Mutating a nanobody against an archaeal HD domain protein

The target was an HD domain-containing protein from Archaeoglobi: MDVPEDVQRLWDKYKLDESVRRHCLTVARVAMKIAENIRKKGHEVDMDAVLKGALLHDIGRAITHDPFQHFIKSAEILRKEGVDEKIVRIAERHFSAGINAEEASKLGLIPKNYMPETLEEKIVSFADNLAMGVREGTFEEFMRRLEEIDRKNPEMRWLTERTRERARKMKEELERLSGLVF

The starting nanobody, numbered sequentially along its chain, was: DVQLVESGGGLVQPGGSLRLSCVASGFPLGLKLMGWVRQAPGKGLEWVSDIDVFGDTYYADSVKGRFAISRDNAKNTLYLQMNRLKPEDTAVYYCARHSIYDKYTGKIIVYIAGQGTQVTVSS

The predicted pose of the binder on its target:
């Protein structure tokens, strides 16, 4: 997959780790497959936003290891760099299957809505959930990962239960629109 | 009130091992990004290791393969197993709750740290 020059420049500027770049490439491959199939079914999809949103979604990992901060930091970096707001929101709303304002407050985040809303936002959020590091996984593998998180961190179950419910709905929607099975 | 209390430091010969502990009070450490930072004499803070809420671990290149971060959420305690210690590891080690390690600038933002525990590796 060819990385657009503007994406490569940002990755280099922020010294994003090679492992994170490879993960972003995996997410982009999955997201573009979903987006292409949705487009073939006659729905409008902003393919440039999906590609760049997927490739840039984790740029905040250049400055934080906190999984509850990295999507916020991605959005901050991308806004500072003048990236199209559509792409910025894809990164801002990609984590898990979304975090609403109440959940953000409980997690000590700025209490705003981080739920994917546009088709492009949902595609990238869902593709990120399917990516198993640098390889394409399955929805079943994602659900097993959530179970492993619960086993290791039972105090997170209040959030992971919401993640499961949201992810199932997103799976159903994207299957209907794309004709793919996840 | 939020408090972090480190222990387990001491004097050790090169090649030796130490296990640091950090007891947190005032918050559940398993719900936060927690880590270790260190400060050698006359130097600034250096990031050592993080563990996130999902249990994923991260290490500075200088300690990869030698140090292992872990936690026990039931005891609200963070650990750092330090193996194959070198004189360069001599520092005060701080348990820290922090949200940002900025690889672009090299900055560490530490919101809360304890008083630290001295590790001295002496040949």
């Amino acid at each position: 997959m060819d990385v657009p020059e503007d994406v490569q420049r940002l990755w280099d500027k922020y010294k994003l780790d090679e492992s994170v770049r490879r993960h972003c490439l995996t997410v982009a491959r999955v997201a573009m497959k979903i987006a292409e199939n949705i487009r073939k079914k006659g729905h409008e999809v902003d393919m440039d936003a999906v590609l760049k949103g997927a490739l840039l979604h984790d740029i905040g990992r250049a400055i934080t290891h906190d999984p509850f901060q990295h999507f916020i930091k991605s959005a901050e970096i991308l806004r500072k760099e003048g990236v199209d707001e559509k792409i910025v929101r894809i990164a801002e709303r990609h984590f898990s299957a979304g975090i609403n304002a109440e959940e953000a407050s409980k997690l000590g985040l700025i209490p705003k809505n981080y739920m994917p809303e546009t088709l492009e936002e949902k595609i990238v959020s869902f593709a990120d959930n399917l990516a198993m590091g640098v390889r394409e996984g399955t929805f079943e593998e994602f659900m097993r990962r959530l179970e492993e998180i619960d086993r290791k961190n039972p105090e997170m179950r209040w959030l992971t239960e919401r993640t499961r419910e949201r992810a199932r709905k997103m799976k159903e929607e994207l299957e209907r629109l794309s004709g793919l099975v996840f | 009130d939020v408090q972090l209390v480190e222990s387990g430091g001491g004097l050790v010969q090169p090649g030796g091992s130490l296990r640091l502990s950090c007891v947190a009070s005032g918050f559940p450490l398993g719900l936060k990004l927690m880590g270790w930072v260190r400060q050698a004499p006359g130097k600034g803070l250096e990031w050592v290791s993080d563990i996130d809420v999902f249990g994923d671990t991260y290490y500075a290149d200088s300690v990869k393969g030698r140090f292992a971060i872990s936690r026990d959420n039931a005891k609200n305690t963070l650990y750092l197993q330090m193996n194959r210690l070198k004189p360069e590891d001599t520092a005060v080690y701080y348990c820290a709750r922090h949200s940002i390690y900025d690889k672009y600038t090299g900055k560490i933002i530490v919101y809360i740290a304890g008083q630290g525990t001295q590790v001295t590796v002496s040949s």

All structures and outcomes were computed rather than measured, with each mutation's effect inferred from how a structure prediction model scored the interface.

1. The first trial, D102→W/K103→W/Y104→W, altered the nanobody's third binding loop, CDR3. D102 had rested on target I63, K103 had formed a salt bridge with target D17 and a backbone hydrogen bond with A62, and Y104 had lain against target K13 and Y14. The variant ranked worse than the starting design, which remained the baseline. It could not be placed confidently, so crowding by three tryptophans and loss of the charge pair were only possible explanations.

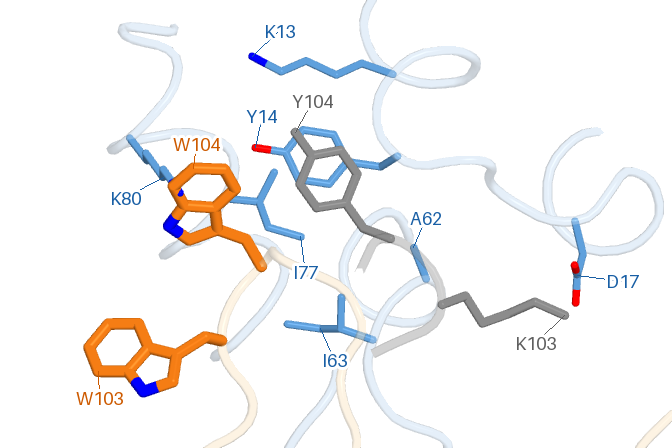
Binder Y104→W and K103→W are laid onto the earlier pose near target K13, Y14 and D17, with old side chains gray, new ones orange and target residues blue. Dashes in these pictures mark polar contacts in a single prediction; only those that persist from model to model count as bonds in the text.

2. L31→K/D102→F changed a CDR1 leucine that touched target E155 and M156, along with the aspartate beside target I63. The pair was predicted to bind worse. A lysine near glutamate and a phenylalanine near isoleucine looked complementary on paper, but no reliable pose emerged to support either pairing.

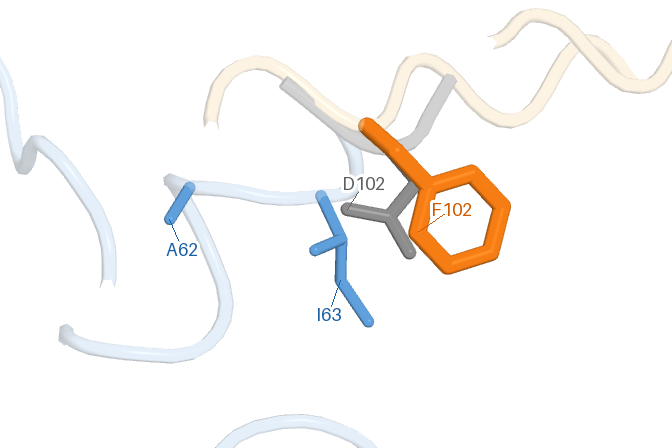
Binder D102→F is shown beside target A62 and I63.

3. D52→Y/V53→N/F54→T rewrote part of CDR2. D52 had contacted target P67, V53 had met target F68 and made a backbone hydrogen bond to N153, and F54 had nestled among target P67, F68, F95 and I149. The predicted effect was strongly negative. The new contacts were uncertain, but small polar side chains at 53 and 54 plausibly suited this hydrophobic patch poorly.

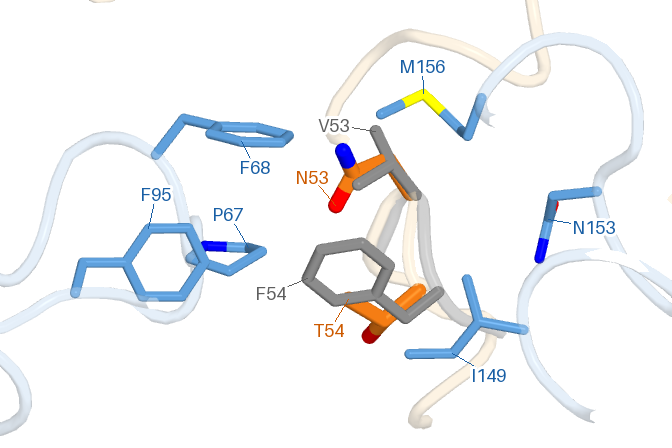
Binder F54→T and V53→N are overlaid on the earlier pose among target P67, F68, F95 and I149.

4. In L31→W/S99→R, the leucine against target E155 and M156 was replaced together with a CDR3 serine that had no consistent partner. This design was inferior by the score. Both side chains grew considerably and may have been hard to accommodate, though there was no dependable pose to check.

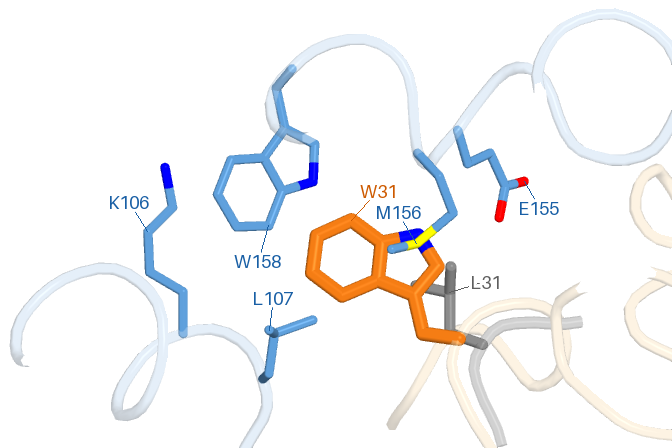
Binder L31→W appears with target E155, M156 and W158.

5. Next came K32→I/Y101→L/D102→F. K32 had made no lasting contact, while Y101 and D102 had both engaged target I63, through a backbone hydrogen bond and packing respectively. The combination was predicted to be damaging. Trading charges for hydrophobic groups did not help here, and the uncertain placement left the cause unexplained.

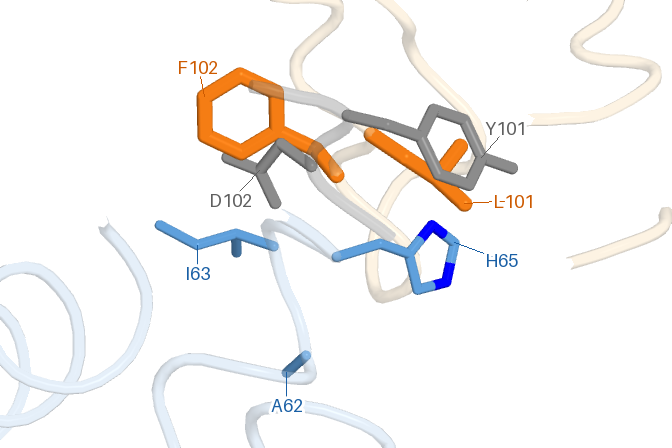
Binder Y101→L and D102→F are drawn near target A62, I63 and H65.

6. K32→D/F54→I/I100→V changed the same unengaged lysine, the ring among target P67, F68, F95 and I149, and an isoleucine that grazed target I63, T64 and K73. It ranked far worse than the baseline. No trustworthy pose was found, but F54 had been much the most involved of the three, making loss of its ring the leading suspect.

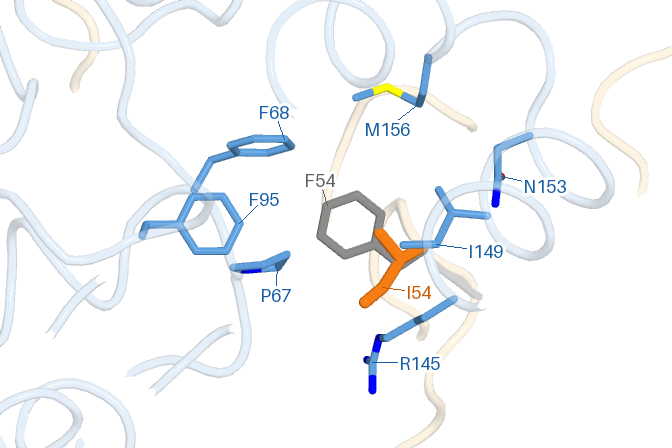
Binder F54→I is superimposed on the earlier pose beside target P67, F68, F95 and I149.

7. L33→Y/K103→Y put tyrosines in place of the leucine against target H65 and D66 and the lysine paired with target D17. Predicted binding was worse. The geometry stayed unresolved, although a neutral tyrosine could not have preserved the salt bridge, which may have contributed.

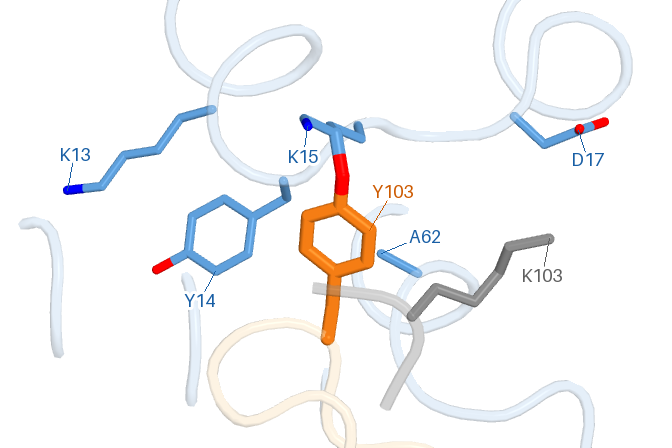
Binder K103→Y is shown with target K15, D17 and A62.

8. F54→I/D102→Y/Y104→Q involved the ring in the target's hydrophobic patch, the aspartate on target I63 and the tyrosine on target K13 and Y14. The result was far inferior by the score, with no convincing placement. As in trial 6, a branched isoleucine may have failed to replace phenylalanine's broad face, though neither trial isolated that mutation.

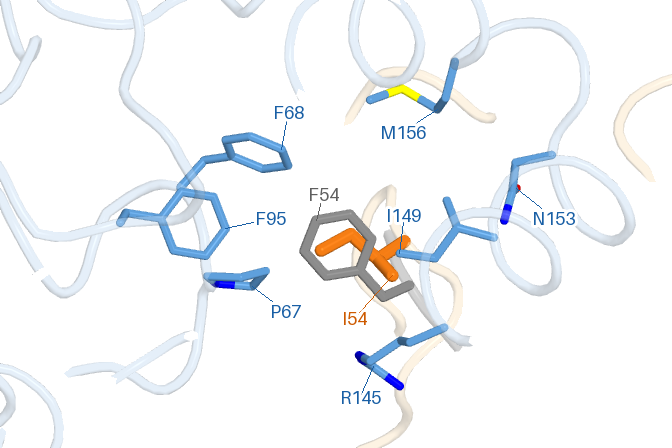
Binder F54→I is seen among target P67, F68, F95 and I149.

9. G30→S/D102→S introduced two serines, one where glycine had brushed target N153 and E155, the other where aspartate had met target I63. The pair ranked better and became the baseline. S30 formed a hydrogen bond to target E155, and S102 kept the contact with I63. The new bond, the removal of a charge beside a hydrophobic residue, or both could have accounted for the gain.

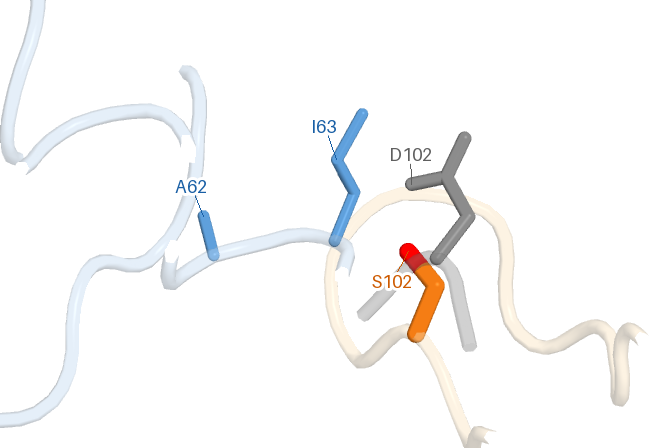
Binder D102→S is drawn next to target A62 and I63.

10. L31→M/Y104→A replaced a leucine that now only skimmed target M156 and the tyrosine lying on target K13 and Y14. The mutations were predicted to be advantageous and were carried forward. M31 settled against target M156, A104 touched target Y14 and K15, and binder S30 gained a backbone hydrogen bond to target N153. Flexible methionine may have seated CDR1 more snugly, but its effect could not be separated from the alanine's.

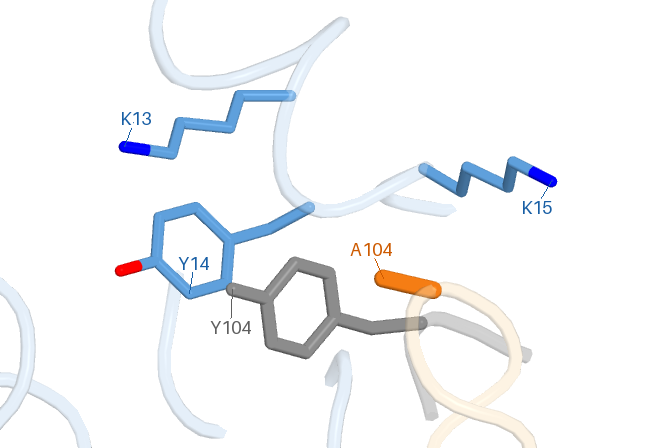
Binder Y104→A appears beside target K13, Y14 and K15.

11. P28→K/I100→G/A104→Y changed a proline lightly touching target E155, an isoleucine now resting on target I63, and the alanine beside target Y14 and K15. This variant was superior by the score and became the baseline. K28 formed a salt bridge with target E155, and Y104 returned to target K13 and Y14. Binder F54 reached target M156, while target H65 gained packing from binder D50 and a backbone hydrogen bond with binder S99. Binder Y101 lost its backbone bond with target I63. The charge pair may have helped, as may a CDR3 freed by glycine to settle differently.

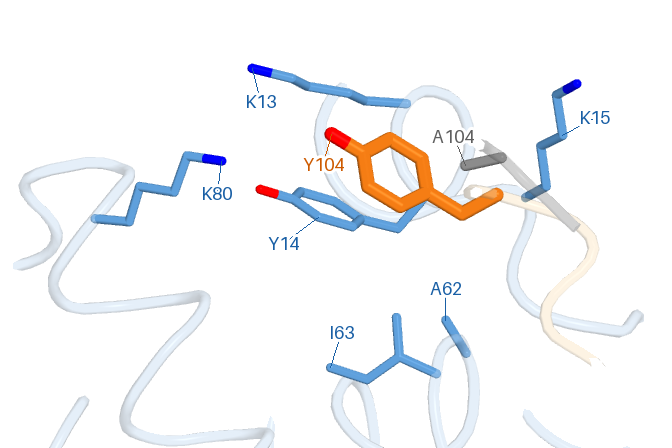
Binder A104→Y is shown near target K13, Y14 and K15.

12. D52→Y/S99→L replaced the aspartate on target P67 and the serine making backbone hydrogen bonds with target T64 and H65. The pair was predicted to be severely damaging, and no reliable pose remained. Extra bulk at either site might have prevented the close approach that backbone bonds require.

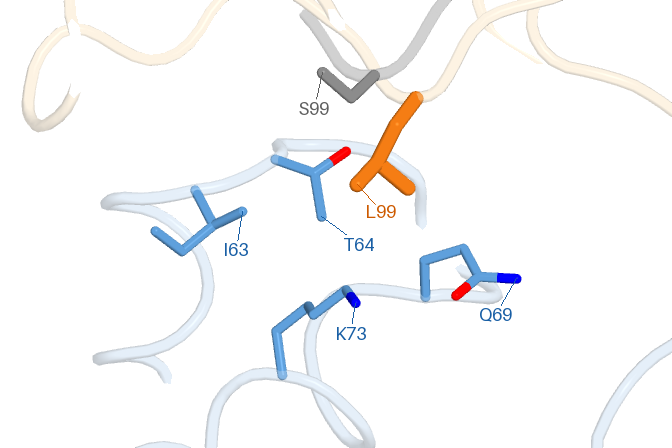
Binder S99→L is drawn with target I63, T64, Q69 and K73.

13. K32→H/D56→E/G100→E altered the unengaged lysine, an aspartate paired with target R145, and the glycine just reaching target H65. The design ranked worse. H32 still lacked a steady partner, E56 lost the salt bridge, and E100 made a new one with target K73. Binder R71 and Y101 regained hydrogen bonds to target N153 and I63, but binder K28 lost target E155 and binder S30 lost its bond to N153. The losses apparently outweighed the gains.

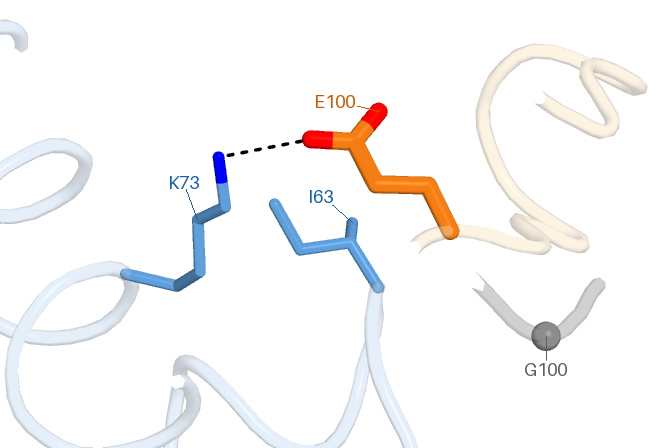
Binder G100→E is shown near target I63 and K73, with the old binder laid onto the new pose.

14. L33→N/Y104→W exchanged the leucine on target H65 and D66 and the tyrosine on target K13 and Y14. The variant was predicted to bind far worse. N33 hydrogen-bonded to target D66 but no longer lay against H65, while W104 contacted target Y14 and I63. Binder D50 also lost its packing against target H65, F54 its contact with target M156, and S99 its bond to target T64. A looser fit around H65 was one plausible cause.

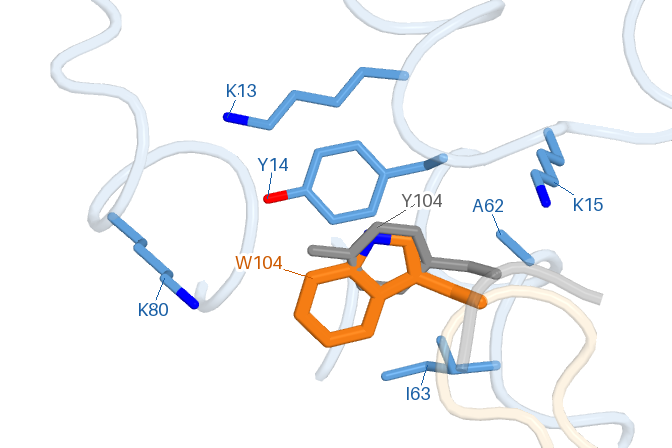
Binder Y104→W appears among target K13, Y14 and I63.

15. K28→Y/V53→K/F54→Y replaced the lysine paired with target E155 and both hydrophobic residues against target F68. The predicted effect was large and negative. The pose was uncertain, but the mutations removed a charge partner and may have brought a lysine and a hydroxyl into a mostly nonpolar patch.

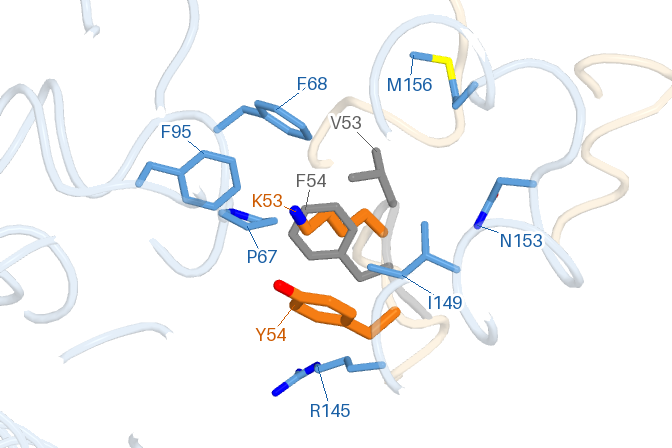
Binder F54→Y and V53→K are drawn with target F68, F95, I149 and M156.

16. In V53→S/S102→V, the original valine had touched target F68 and made a backbone hydrogen bond to N153, while the original serine had touched target I63 and bonded to the backbone of A62. The swap ranked worse. S53 kept both contacts, but V102 retained only I63, and binder K28 and D50 lost packing against target E155 and H65. The missing hydroxyl at 102 or the smaller nonpolar surface at 53 could have been responsible.

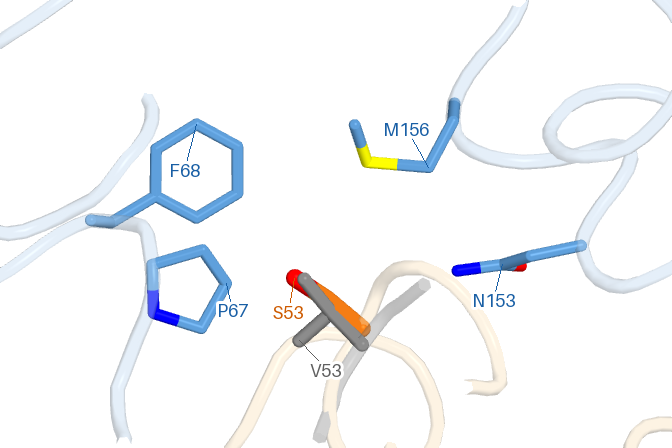
Binder V53→S is shown beside target P67, F68 and N153.

The best design came from trial 11 and carried P28→K/G30→S/L31→M/I100→G/D102→S. It ranked far better than the start, with a moderately confident predicted interface.

Its sequence was: DVQLVESGGGLVQPGGSLRLSCVASGFKLSMKLMGWVRQAPGKGLEWVSDIDVFGDTYYADSVKGRFAISRDNAKNTLYLQMNRLKPEDTAVYYCARHSGYSKYTGKIIVYIAGQGTQVTVSS

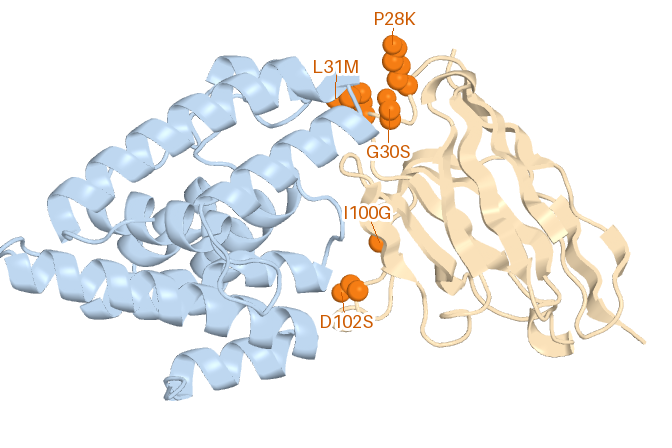
The whole final complex is shown with the target pale blue, the binder pale orange and side chains that differ from the start as orange spheres.

Because every trial combined mutations, the preferences of single positions remained inferences. The predictions favored a hydrophobic anchor, with binder F54 among target P67, F68, F95, I149 and M156, and binder V53 alongside. They also favored surrounding target H65 with binder L33, W47, D50 and Y58, plus backbone hydrogen bonds from a CDR3 containing G100. Around these sat three salt bridges, from binder K28, D56 and K103 to target E155, R145 and D17 respectively. Small hydrogen-bonding serines suited binder positions 30 and 102, and flexible methionine suited 31, while both tyrosine and alanine at 104 appeared in improved designs.

The predictions argued most strongly against replacing binder F54 or introducing D52→Y, since every variant that did either ranked far worse. They also disfavored designs with aromatic residues or valine at 102, tryptophan at 104, or substitutions of binder L33, V53 or K103.